# Redesigning a two-helix minibinder against the RelE toxin, one variant at a time

The target is addiction module toxin RelE from Candidatus Saccharibacteria.

Target sequence: MSTGGRYLVQFDPYTKNHFIKSITKRYSSRQWQATRKSLEFVLEHIDQHILTDKARTIHASDVGRIVKLYFKIAGTKDSARGSGNRAIVFLDDTLHIARVLLVYSKKEICQPNETVKWQKVINEQFPEIMKKFPGR

Starting binder sequence: DELDDLREEAISFQRNFARQMRDVLENGEPGSPEVIREVARLMRAMAAFMEQQAEARLAALRRRLQ

Predicted starting complex, target first:
């Protein structure tokens, strides 16, 4: 598991072009920017949140982790889990970079098998990252 | 615009880097091995990010010029 410390946060260009643009069509730019800052703060201090209900580790290896974050859009009344909003993040535990790979809403996907869908996207779009997690 | 998105992310990452570097230098014991190692890690992370940015921008330019 990670030894702790602060992470630098990066949103991958793929997620900005596919899901963040969809979110900014539904919510104001101000709401999204506040939400992004909240995500960045959680990820910057991810080791303080990884054992809470805000995050779940999906894969782990000696070099990193794939984690799912639960979050709400700023200014809404949803809880983080109840909102359906999820972020899939690669934590590089060597460099302490948190790279956001996907941001999506279960409500927008309208799929009973959300997990299958995002795992397929990650395997297709980020094979070099997924190589770091053999057996998954 | 793809290039504008990449530049905005680079600005965001650089601001995050600058803030964390400042925190390390202000809050740590000057010259301690712990501070030096943390500075080195931050520098390695920035270098890796810049290489990634260069690759992404070259790919975006190729798509625009086709």
């Amino acid at each position: 598991m990670s030894t702790g410390g602060r992470y630098l946060v990066q949103f991958d260009p793929y997620t900005k072009n596919h899901f963040i643009k969809s979110i900014t069509k539904r919510y104001s730019s101000r709401q999204w920017q506040a939400t992004r800052k909240s995500l960045e703060f959680v990820l910057e201090h991810i080791d303080q949140h990884i054992l809470t209900d805000k995050a779940r580790t999906i894969h782990a290896s000696d070099v990193g982790r794939i984690v799912k974050l639960y979050f709400k859009i700023a200014g809404t009344k949803d809880s983080a889990r109840g909102s359906g909003n999820r972020a899939i993040v690669f934590l590089d535990d060597t460099l302490h970079i948190a790279r956001v790979l996907l941001v999506y809403s279960k409500k927008e996907i309208c799929q009973p098998n959300e997990t299958v869908k995002w795992q397929k996207v990650i395997n297709e779009q980020f094979p070099e990252i997924m190589k770091k997690f053999p057996g998954r | 615009d793809e290039l504008d998105d990449l530049r905005e992310e680079a600005i965001s990452f650089q601001r995050n880097f600058a803030r964390q570097m400042r925190d390390v230098l202000e809050n740590g014991e000057p010259g301690s091995p712990e501070v030096i190692r943390e500075v080195a890690r931050l520098m390695r992370a920035m270098a890796a990010f810049m290489e990634q940015q260069a690759e992404a921008r070259l790919a975006a330019l190729r798509r625009r010029l086709q």

Every structure and every statement about binding here comes from computation; nothing has been measured in an experiment.

1. If Glu9Tyr is introduced into the binder, binding to the target is predicted to weaken. Position 9 is in helix 1. In the parent sequence, here the starting design, Glu9 lies against the target's Gln10 and Phe11, hydrogen-bonds to the backbone of Phe11 and forms a salt bridge with the target's Arg36. The model cannot place Tyr9 reliably, so its new contacts are unknown. A likely reason for the loss is that tyrosine has no negative charge to offer Arg36. The parent sequence stays as it was.

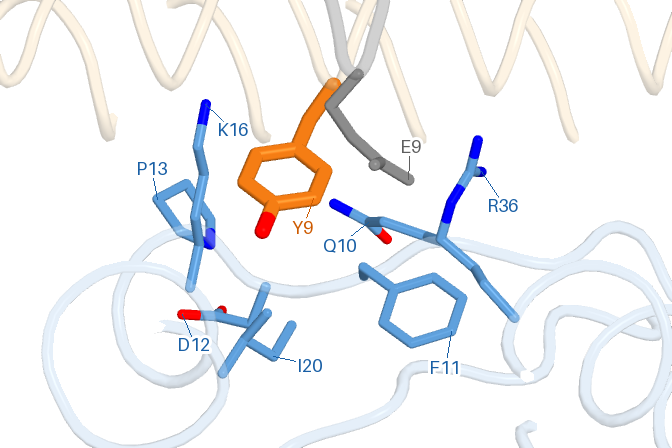
Glu9Tyr in close-up, with the old side chain in gray, the new one in orange and target residues, including Gln10, Phe11 and Arg36, in blue. Only one of the repeated predictions is pictured each time, with dashes for its possible hydrogen bonds; the text goes by what most predictions agree on, which may be fewer bonds.

2. Entry note: the Glu9Lys variant of this binder is predicted to bind the target far less tightly than the parent sequence. The same glutamate is replaced, this time by a residue of opposite charge. The placement of Lys9 is again uncertain, but the salt bridge with the target's Arg36 cannot survive the swap. Two positive charges would now be near each other, which probably explains the size of the drop. The mutation is not kept.

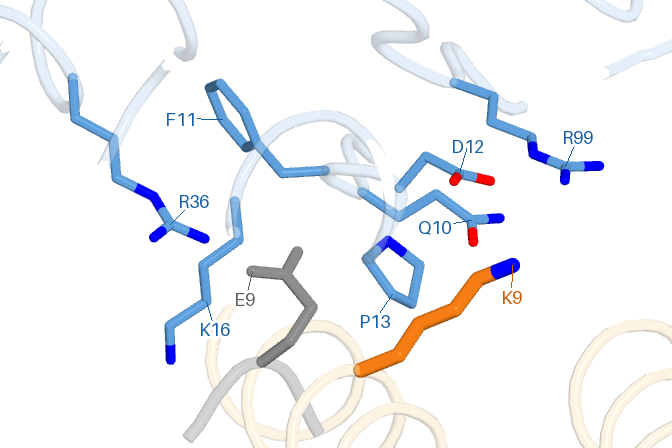
Glu9Lys in close-up, with target residues including Phe11, Lys16 and Arg36.

3. If Leu6Met were made, binding of this binder to the target would probably be untouched. Leu6, in helix 1, rests against the target's Pro13, and Met6 does the same. Both side chains are hydrophobic and similar in size, so the proline likely finds an equivalent partner in either. With no predicted gain, the parent sequence keeps its leucine.

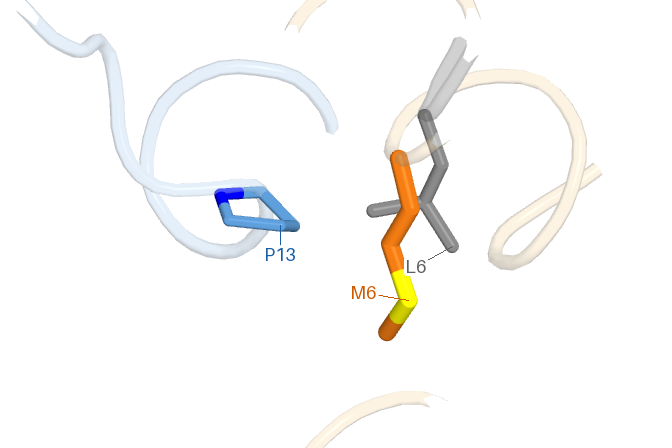
Leu6Met in close-up, with the target's Pro13.

4. If Leu3Phe is introduced into the binder, binding to the target is predicted to improve. Position 3 is near the start of helix 1, and neither the leucine nor the phenylalanine makes a lasting contact with the target. The contacts therefore do not explain the gain. An indirect effect within the binder is possible, but nothing here demonstrates one. Phe3 is carried forward in the new parent sequence.

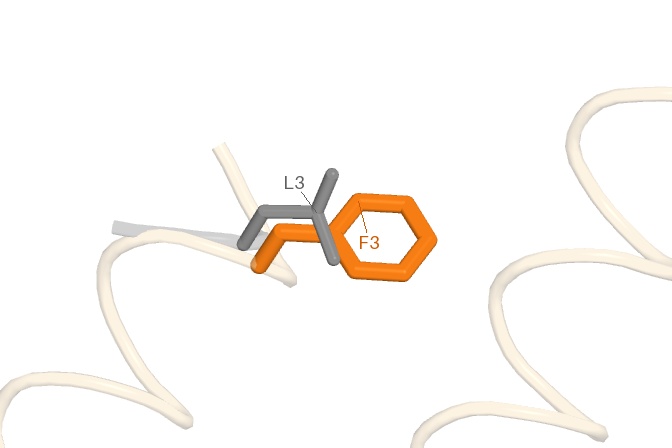
Leu3Phe in close-up; no target residue is close enough to be drawn.

5. Entry note: the Ala45Val variant of this binder is predicted to bind the target less tightly than the parent sequence. Ala45, in helix 2, sits against the target's Ile97. Val45 keeps that contact and adds the target's Leu8 and Leu95, so the variant does worse while touching more. One inference is that the space here suits a very small side chain, and that the extra bulk costs more than its contacts return. Ala45 stays.

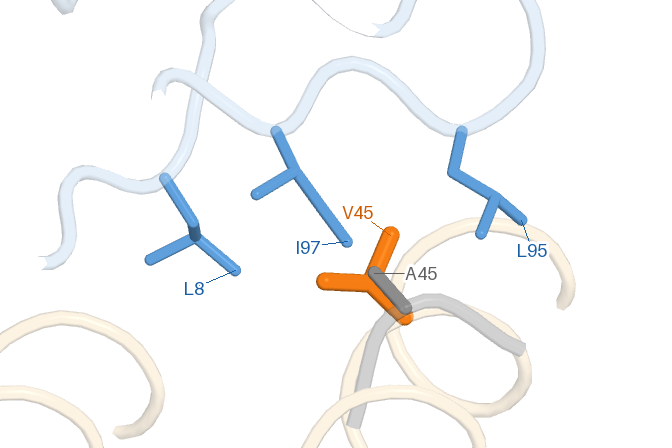
Ala45Val in close-up, with the target's Leu8, Leu95 and Ile97.

6. If Glu9Leu were made, binding of this binder to the target would probably be badly compromised. Leu9 lies against the target's Phe11 and Pro13, but the hydrogen bond to the backbone of Phe11 and the salt bridge with Arg36 both disappear. Elsewhere, the binder's Asn16 gains a contact with the target's Leu8. Greasy contact apparently does not make up for the lost charge and polarity. The parent sequence is unchanged.

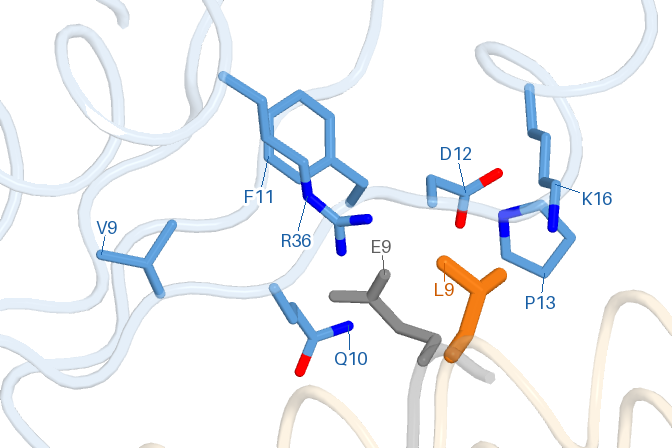
Glu9Leu in close-up, with target residues including Phe11, Pro13 and Arg36.

7. If Glu9Thr is introduced into the binder, binding to the target is predicted to weaken greatly. Thr9 is polar but short and uncharged, and it touches only the target's Pro13. There are gains nearby: the binder's Asp5 forms a salt bridge with the target's Lys16 and a hydrogen bond to Asn17, and Asn16 meets Leu8. In helix 2, however, Arg41 loses its contacts with the target's Leu95. The missing negative charge at position 9 is again a plausible cause. Glu9 remains.

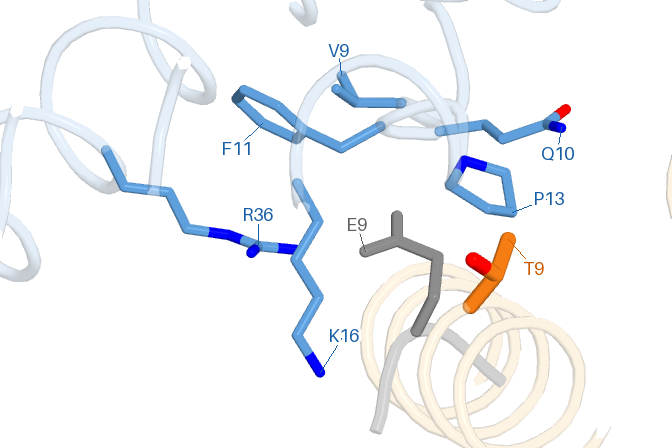
Glu9Thr in close-up, with target residues including Phe11, Pro13, Lys16 and Arg36.

8. Entry note: the Ala45Ile variant of this binder is predicted to bind the target far less tightly than the parent sequence. Ala45 touches the target's Ile97, whereas the position of Ile45 is too uncertain to read. Isoleucine is larger than the valine tried here before, and the predicted loss is larger too, in line with a site that has little room. Alanine is retained.

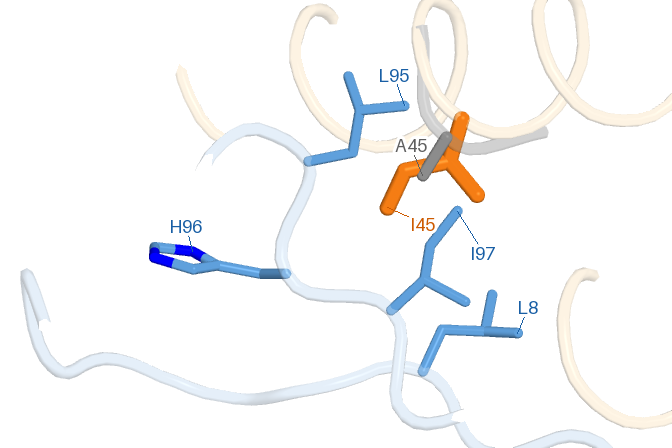
Ala45Ile in close-up, with target residues Leu8, Leu95, His96 and Ile97.

9. If Phe13Leu were made, binding of this binder to the target would probably be severely compromised. Phe13, in helix 1, lies against the target's Leu8 and Gln10. No dependable placement emerges for Leu13. Leucine is still hydrophobic, so the likely difference is the loss of the broad aromatic ring. The parent sequence keeps Phe13.

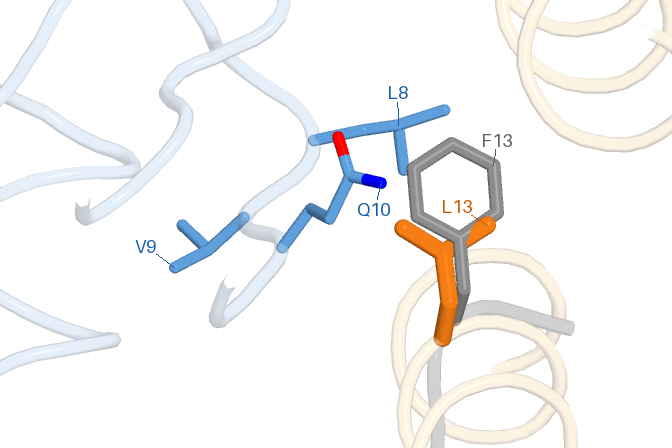
Phe13Leu in close-up, with the target's Leu8, Val9 and Gln10.

10. If Arg41Gln is introduced into the binder, binding to the target is predicted to improve. In the parent sequence, Arg41 in helix 2 hydrogen-bonds to the backbone of the target's Arg6 and Leu95 and lies against Leu95 and His96. Gln41 hydrogen-bonds to the backbone of Thr94 and Leu95 and still touches His96. Elsewhere, the binder's Phe13 reaches the target's Val9, and Ala48 reaches Leu95. Glutamine can evidently still serve this backbone, but the contacts are rearranged rather than clearly better, so the cause stays open. Gln41 joins Phe3 in the parent sequence.

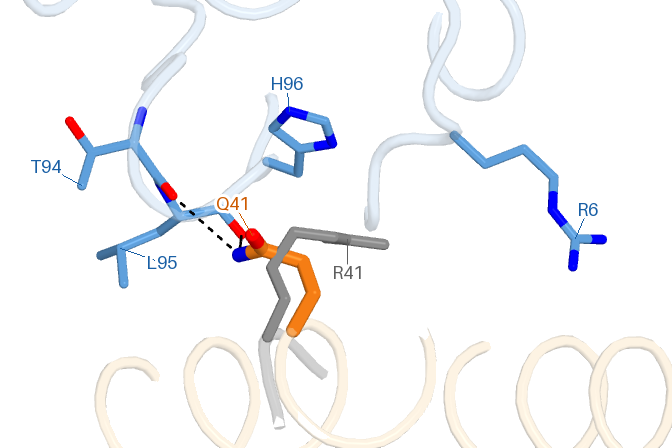
Arg41Gln in close-up, with the target's Arg6, Thr94, Leu95 and His96.

11. Entry note: the Ala45Leu variant of this binder is predicted to bind the target far less tightly than the parent sequence. Ala45 still sits against the target's Ile97, and the model gives no trustworthy position for Leu45. As with valine and isoleucine, a larger hydrophobic side chain is predicted to hurt, probably for want of space. The parent sequence stands.

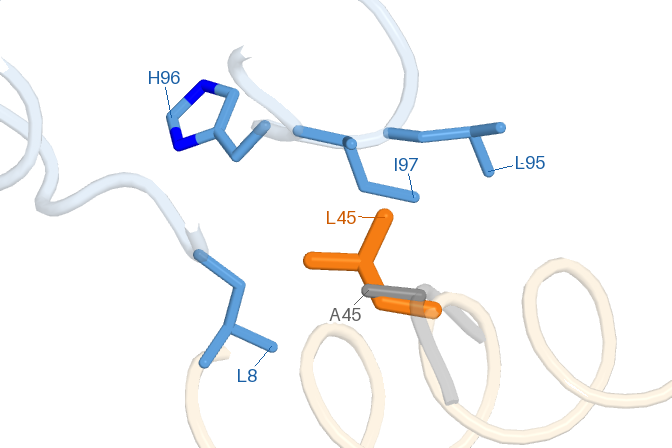
Ala45Leu in close-up, the variant laid onto the earlier design's pose, with the target's Leu8, Leu95, His96 and Ile97.

12. If Glu9Lys and Arg19Glu were made together, binding of this binder to the target would probably be severely compromised. Both positions are in helix 1. In the current parent sequence, Glu9 pairs with the target's Lys16 as well as Arg36, while Arg19 forms a salt bridge with the target's Glu44 despite lying near the like-charged Arg6. Neither new side chain is placed reliably. Both mutations reverse a charge, likely setting like against like. Glu9Lys alone was already predicted to be very harmful, so this pair does not reveal what Arg19Glu contributes. Neither mutation is kept.

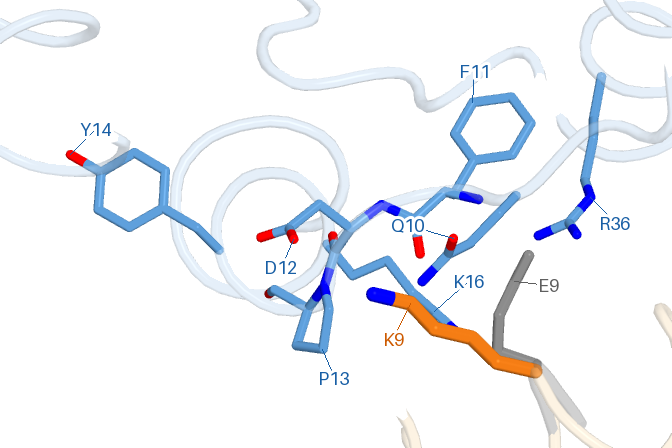
Glu9Lys from the double variant in close-up, laid onto the earlier design's pose, with target residues including Phe11, Lys16 and Arg36.

13. If Glu9Trp is introduced into the binder, binding to the target is predicted to weaken. Trp9 hydrogen-bonds to the target's Gln10 and lies against Gln10 and Pro13, but both salt bridges are gone. Around it, Asp5 exchanges a backbone hydrogen bond to Lys16 for a hydrogen bond to Asn17, and Asn16 gains one to the backbone of Val9. Phe13 loses Val9, and Gln52 loses its hydrogen bond to Gln10. A large aromatic surface seems a poor substitute for a negative charge beside Lys16 and Arg36. Glu9 stays.

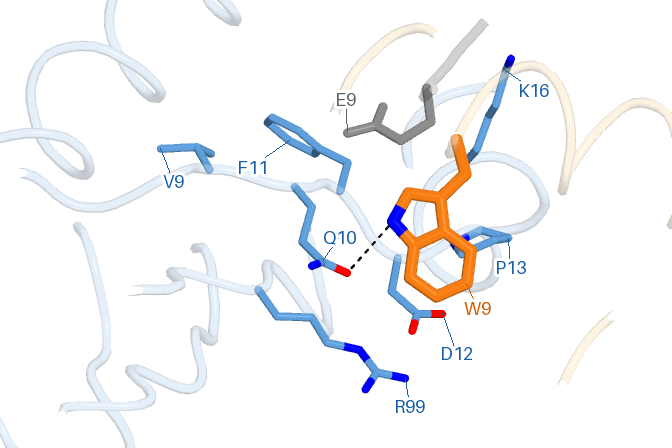
Glu9Trp in close-up, with target residues including Gln10, Pro13 and Lys16.

14. Entry note: the Arg19Ala variant of this binder is predicted to bind the target far less tightly than the parent sequence. Arg19 forms a salt bridge with the target's Glu44, close to the target's Arg6. Ala19 has no well-defined placement, but it carries no charge and cannot form that bridge. Its loss probably outweighs any relief from the nearby like charge. Arg19 is retained.

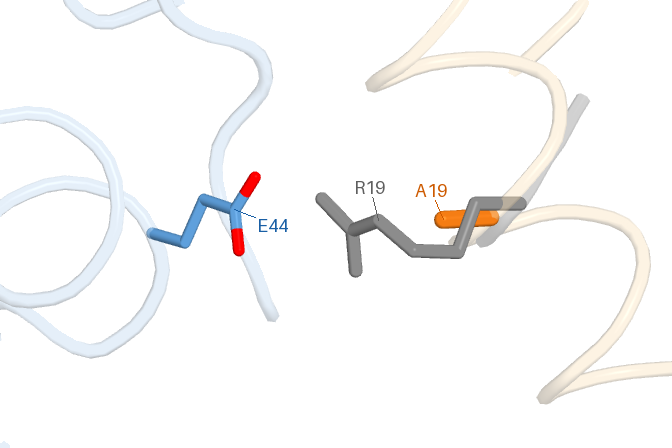
Arg19Ala in close-up, with the target's Glu44.

15. If Asn16Gln were made, binding of this binder to the target would probably be improved. Asn16, in helix 1, makes only marginal contact with the target's Leu8 and Glu40. Gln16 hydrogen-bonds to the backbone of Val9 and lies against that residue. Nearby, Asp5 and Glu9 now rest against Lys16, though Glu9 gives up its contact with Gln10. The two side chains share the same amide group, so the extra length of glutamine plausibly supplies the reach. Gln16 enters the parent sequence, alongside Phe3 and Gln41.

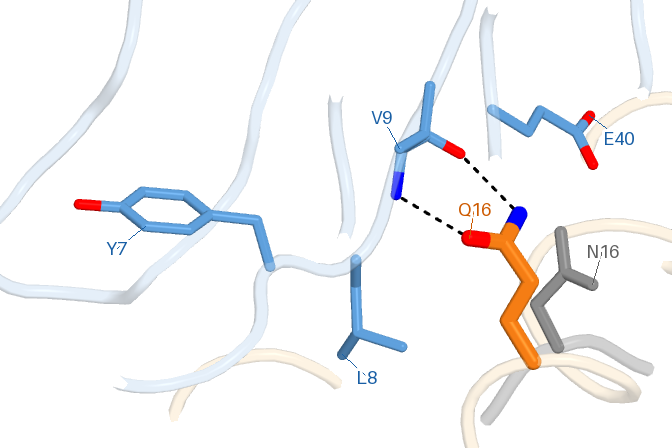
Asn16Gln in close-up, with the target's Tyr7, Leu8, Val9 and Glu40.

16. If Arg37Ala is introduced into the binder, binding to the target is predicted to stay about the same. Arg37 is in helix 2 and has no lasting contact with the target, and neither does Ala37. Removing a side chain that the interface does not use would be expected to change little. The parent sequence keeps Arg37.

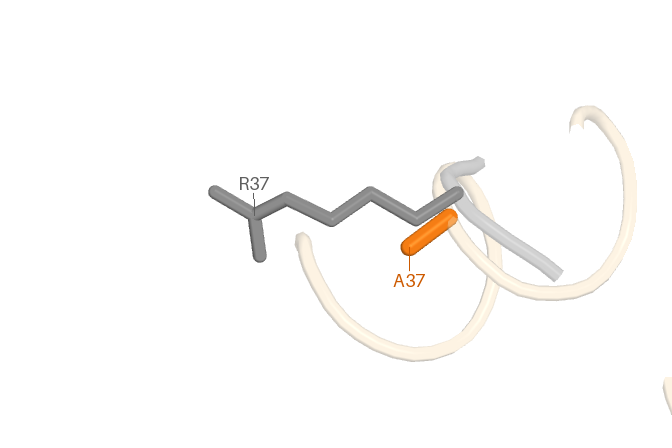
Arg37Ala in close-up; no target residue is close enough to be drawn.

17. Entry note: the Ala45Gln variant of this binder is predicted to bind the target far less tightly than the parent sequence. Gln45 hydrogen-bonds to the backbone of the target's Leu95 and His96 and touches Leu8, but it gives up Ala45's contact with Ile97. Two neighbors suffer as well: Phe13 loses Ile97, and Leu42 loses Leu8. The longer, polar side chain probably disturbs the hydrophobic contacts around it. Ala45 stays.

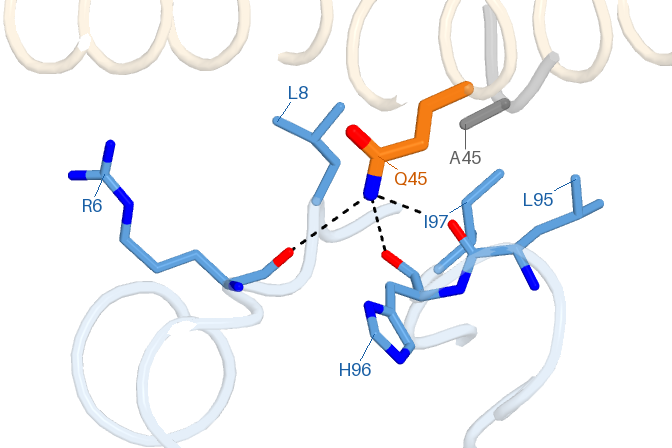
Ala45Gln in close-up, with target residues including Leu8, Leu95, His96 and Ile97.

18. If Glu9Asp were made, binding of this binder to the target would probably be compromised. Asp9 keeps the salt bridge with the target's Lys16 but loses the one with Arg36, along with the contacts to Phe11. Asp5 no longer rests against Lys16, and Ser12 loses its hydrogen bond to Arg36. The charge is the same and the side chain shorter, so length appears to matter as well as charge. The parent sequence keeps Glu9.

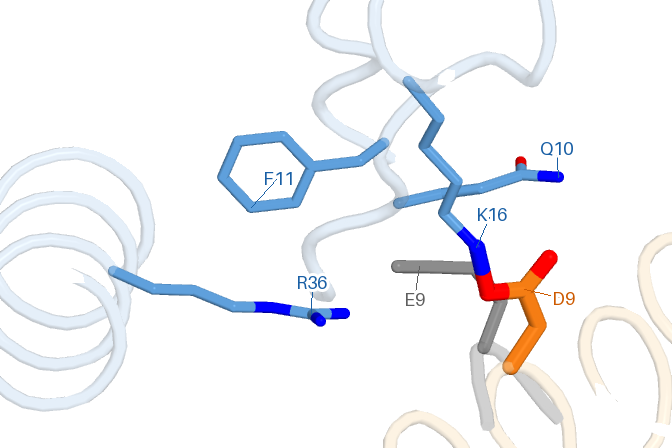
Glu9Asp in close-up, with the target's Gln10, Phe11, Lys16 and Arg36.

19. If Gln41Arg and Met50Gln are introduced into the binder together, binding to the target is predicted to improve. Both positions are in helix 2. Gln41 hydrogen-bonds to the backbone of the target's Thr94 and touches His96; the restored Arg41 hydrogen-bonds to the backbone of Leu95 and lies against Leu95 and His96. Position 50 has no lasting target contact before or after. The added contact with Leu95 may help, but the two mutations were not separated, so neither can be credited. Both are carried forward.

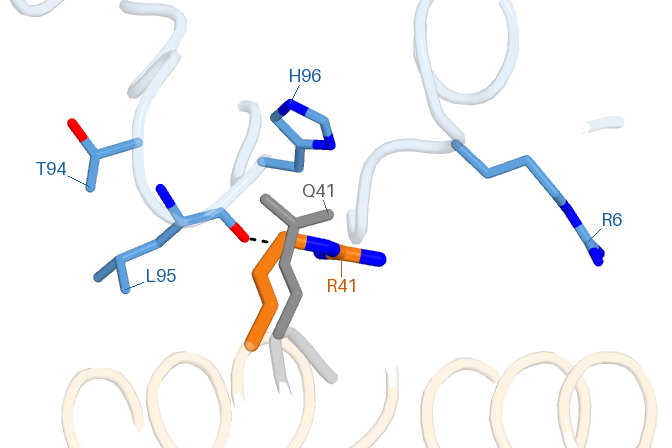
Gln41Arg from the double variant in close-up, with the target's Arg6, Thr94, Leu95 and His96.

This last variant is the best design overall, predicted to bind far better than the starting design. It differs from the start by Leu3Phe, Asn16Gln and Met50Gln, with position 41 back to arginine.

Final binder sequence: DEFDDLREEAISFQRQFARQMRDVLENGEPGSPEVIREVARLMRAMAAFQEQQAEARLAALRRRLQ

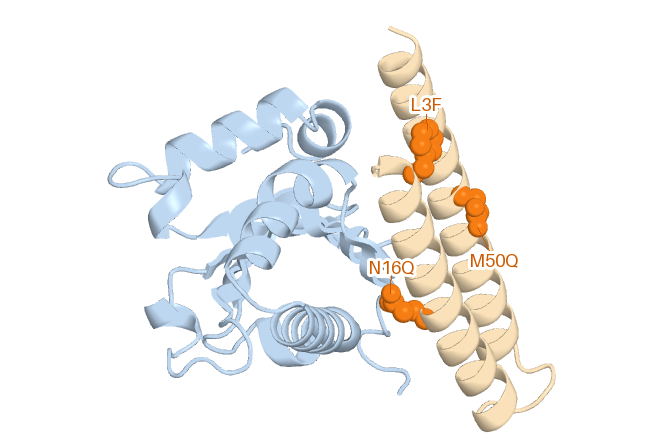
The whole final complex, with the target in pale blue, the binder in pale orange and the side chains that differ from the start shown as orange spheres.

What does this target want from a binder? In helix 1, the predictions most consistently favor glutamate at position 9, facing the target's Phe11, Lys16 and Arg36. All six replacements tried there were predicted to weaken binding, including the shorter aspartate, so both the negative charge and its reach seem to count. Position 19 favors a positive charge opposite Glu44, and position 13 favors phenylalanine over leucine against the target's hydrophobic strand residues. Position 16 favors a side chain long enough to hydrogen-bond to the backbone of Val9, as glutamine does. Position 6 needs a hydrophobic residue beside Pro13, with leucine and methionine predicted to be equivalent.

In helix 2, position 45 favors alanine near Ile97: valine, isoleucine, leucine and glutamine were all predicted to do worse, even where they added contacts. Position 41 should be able to hydrogen-bond to the backbone around Leu95. Whether arginine or glutamine is better there is unsettled, because glutamine helped in one parent sequence and arginine returned in another only together with Met50Gln.

The predictions advise against losing or reversing the charge at position 9, removing the charge at position 19, and adding bulk at position 45. They also warn against counting contacts as if each were a gain. Finally, Leu3Phe was predicted to help without touching the target, so residues outside the interface deserve testing too, even when the reason for their effect remains unknown.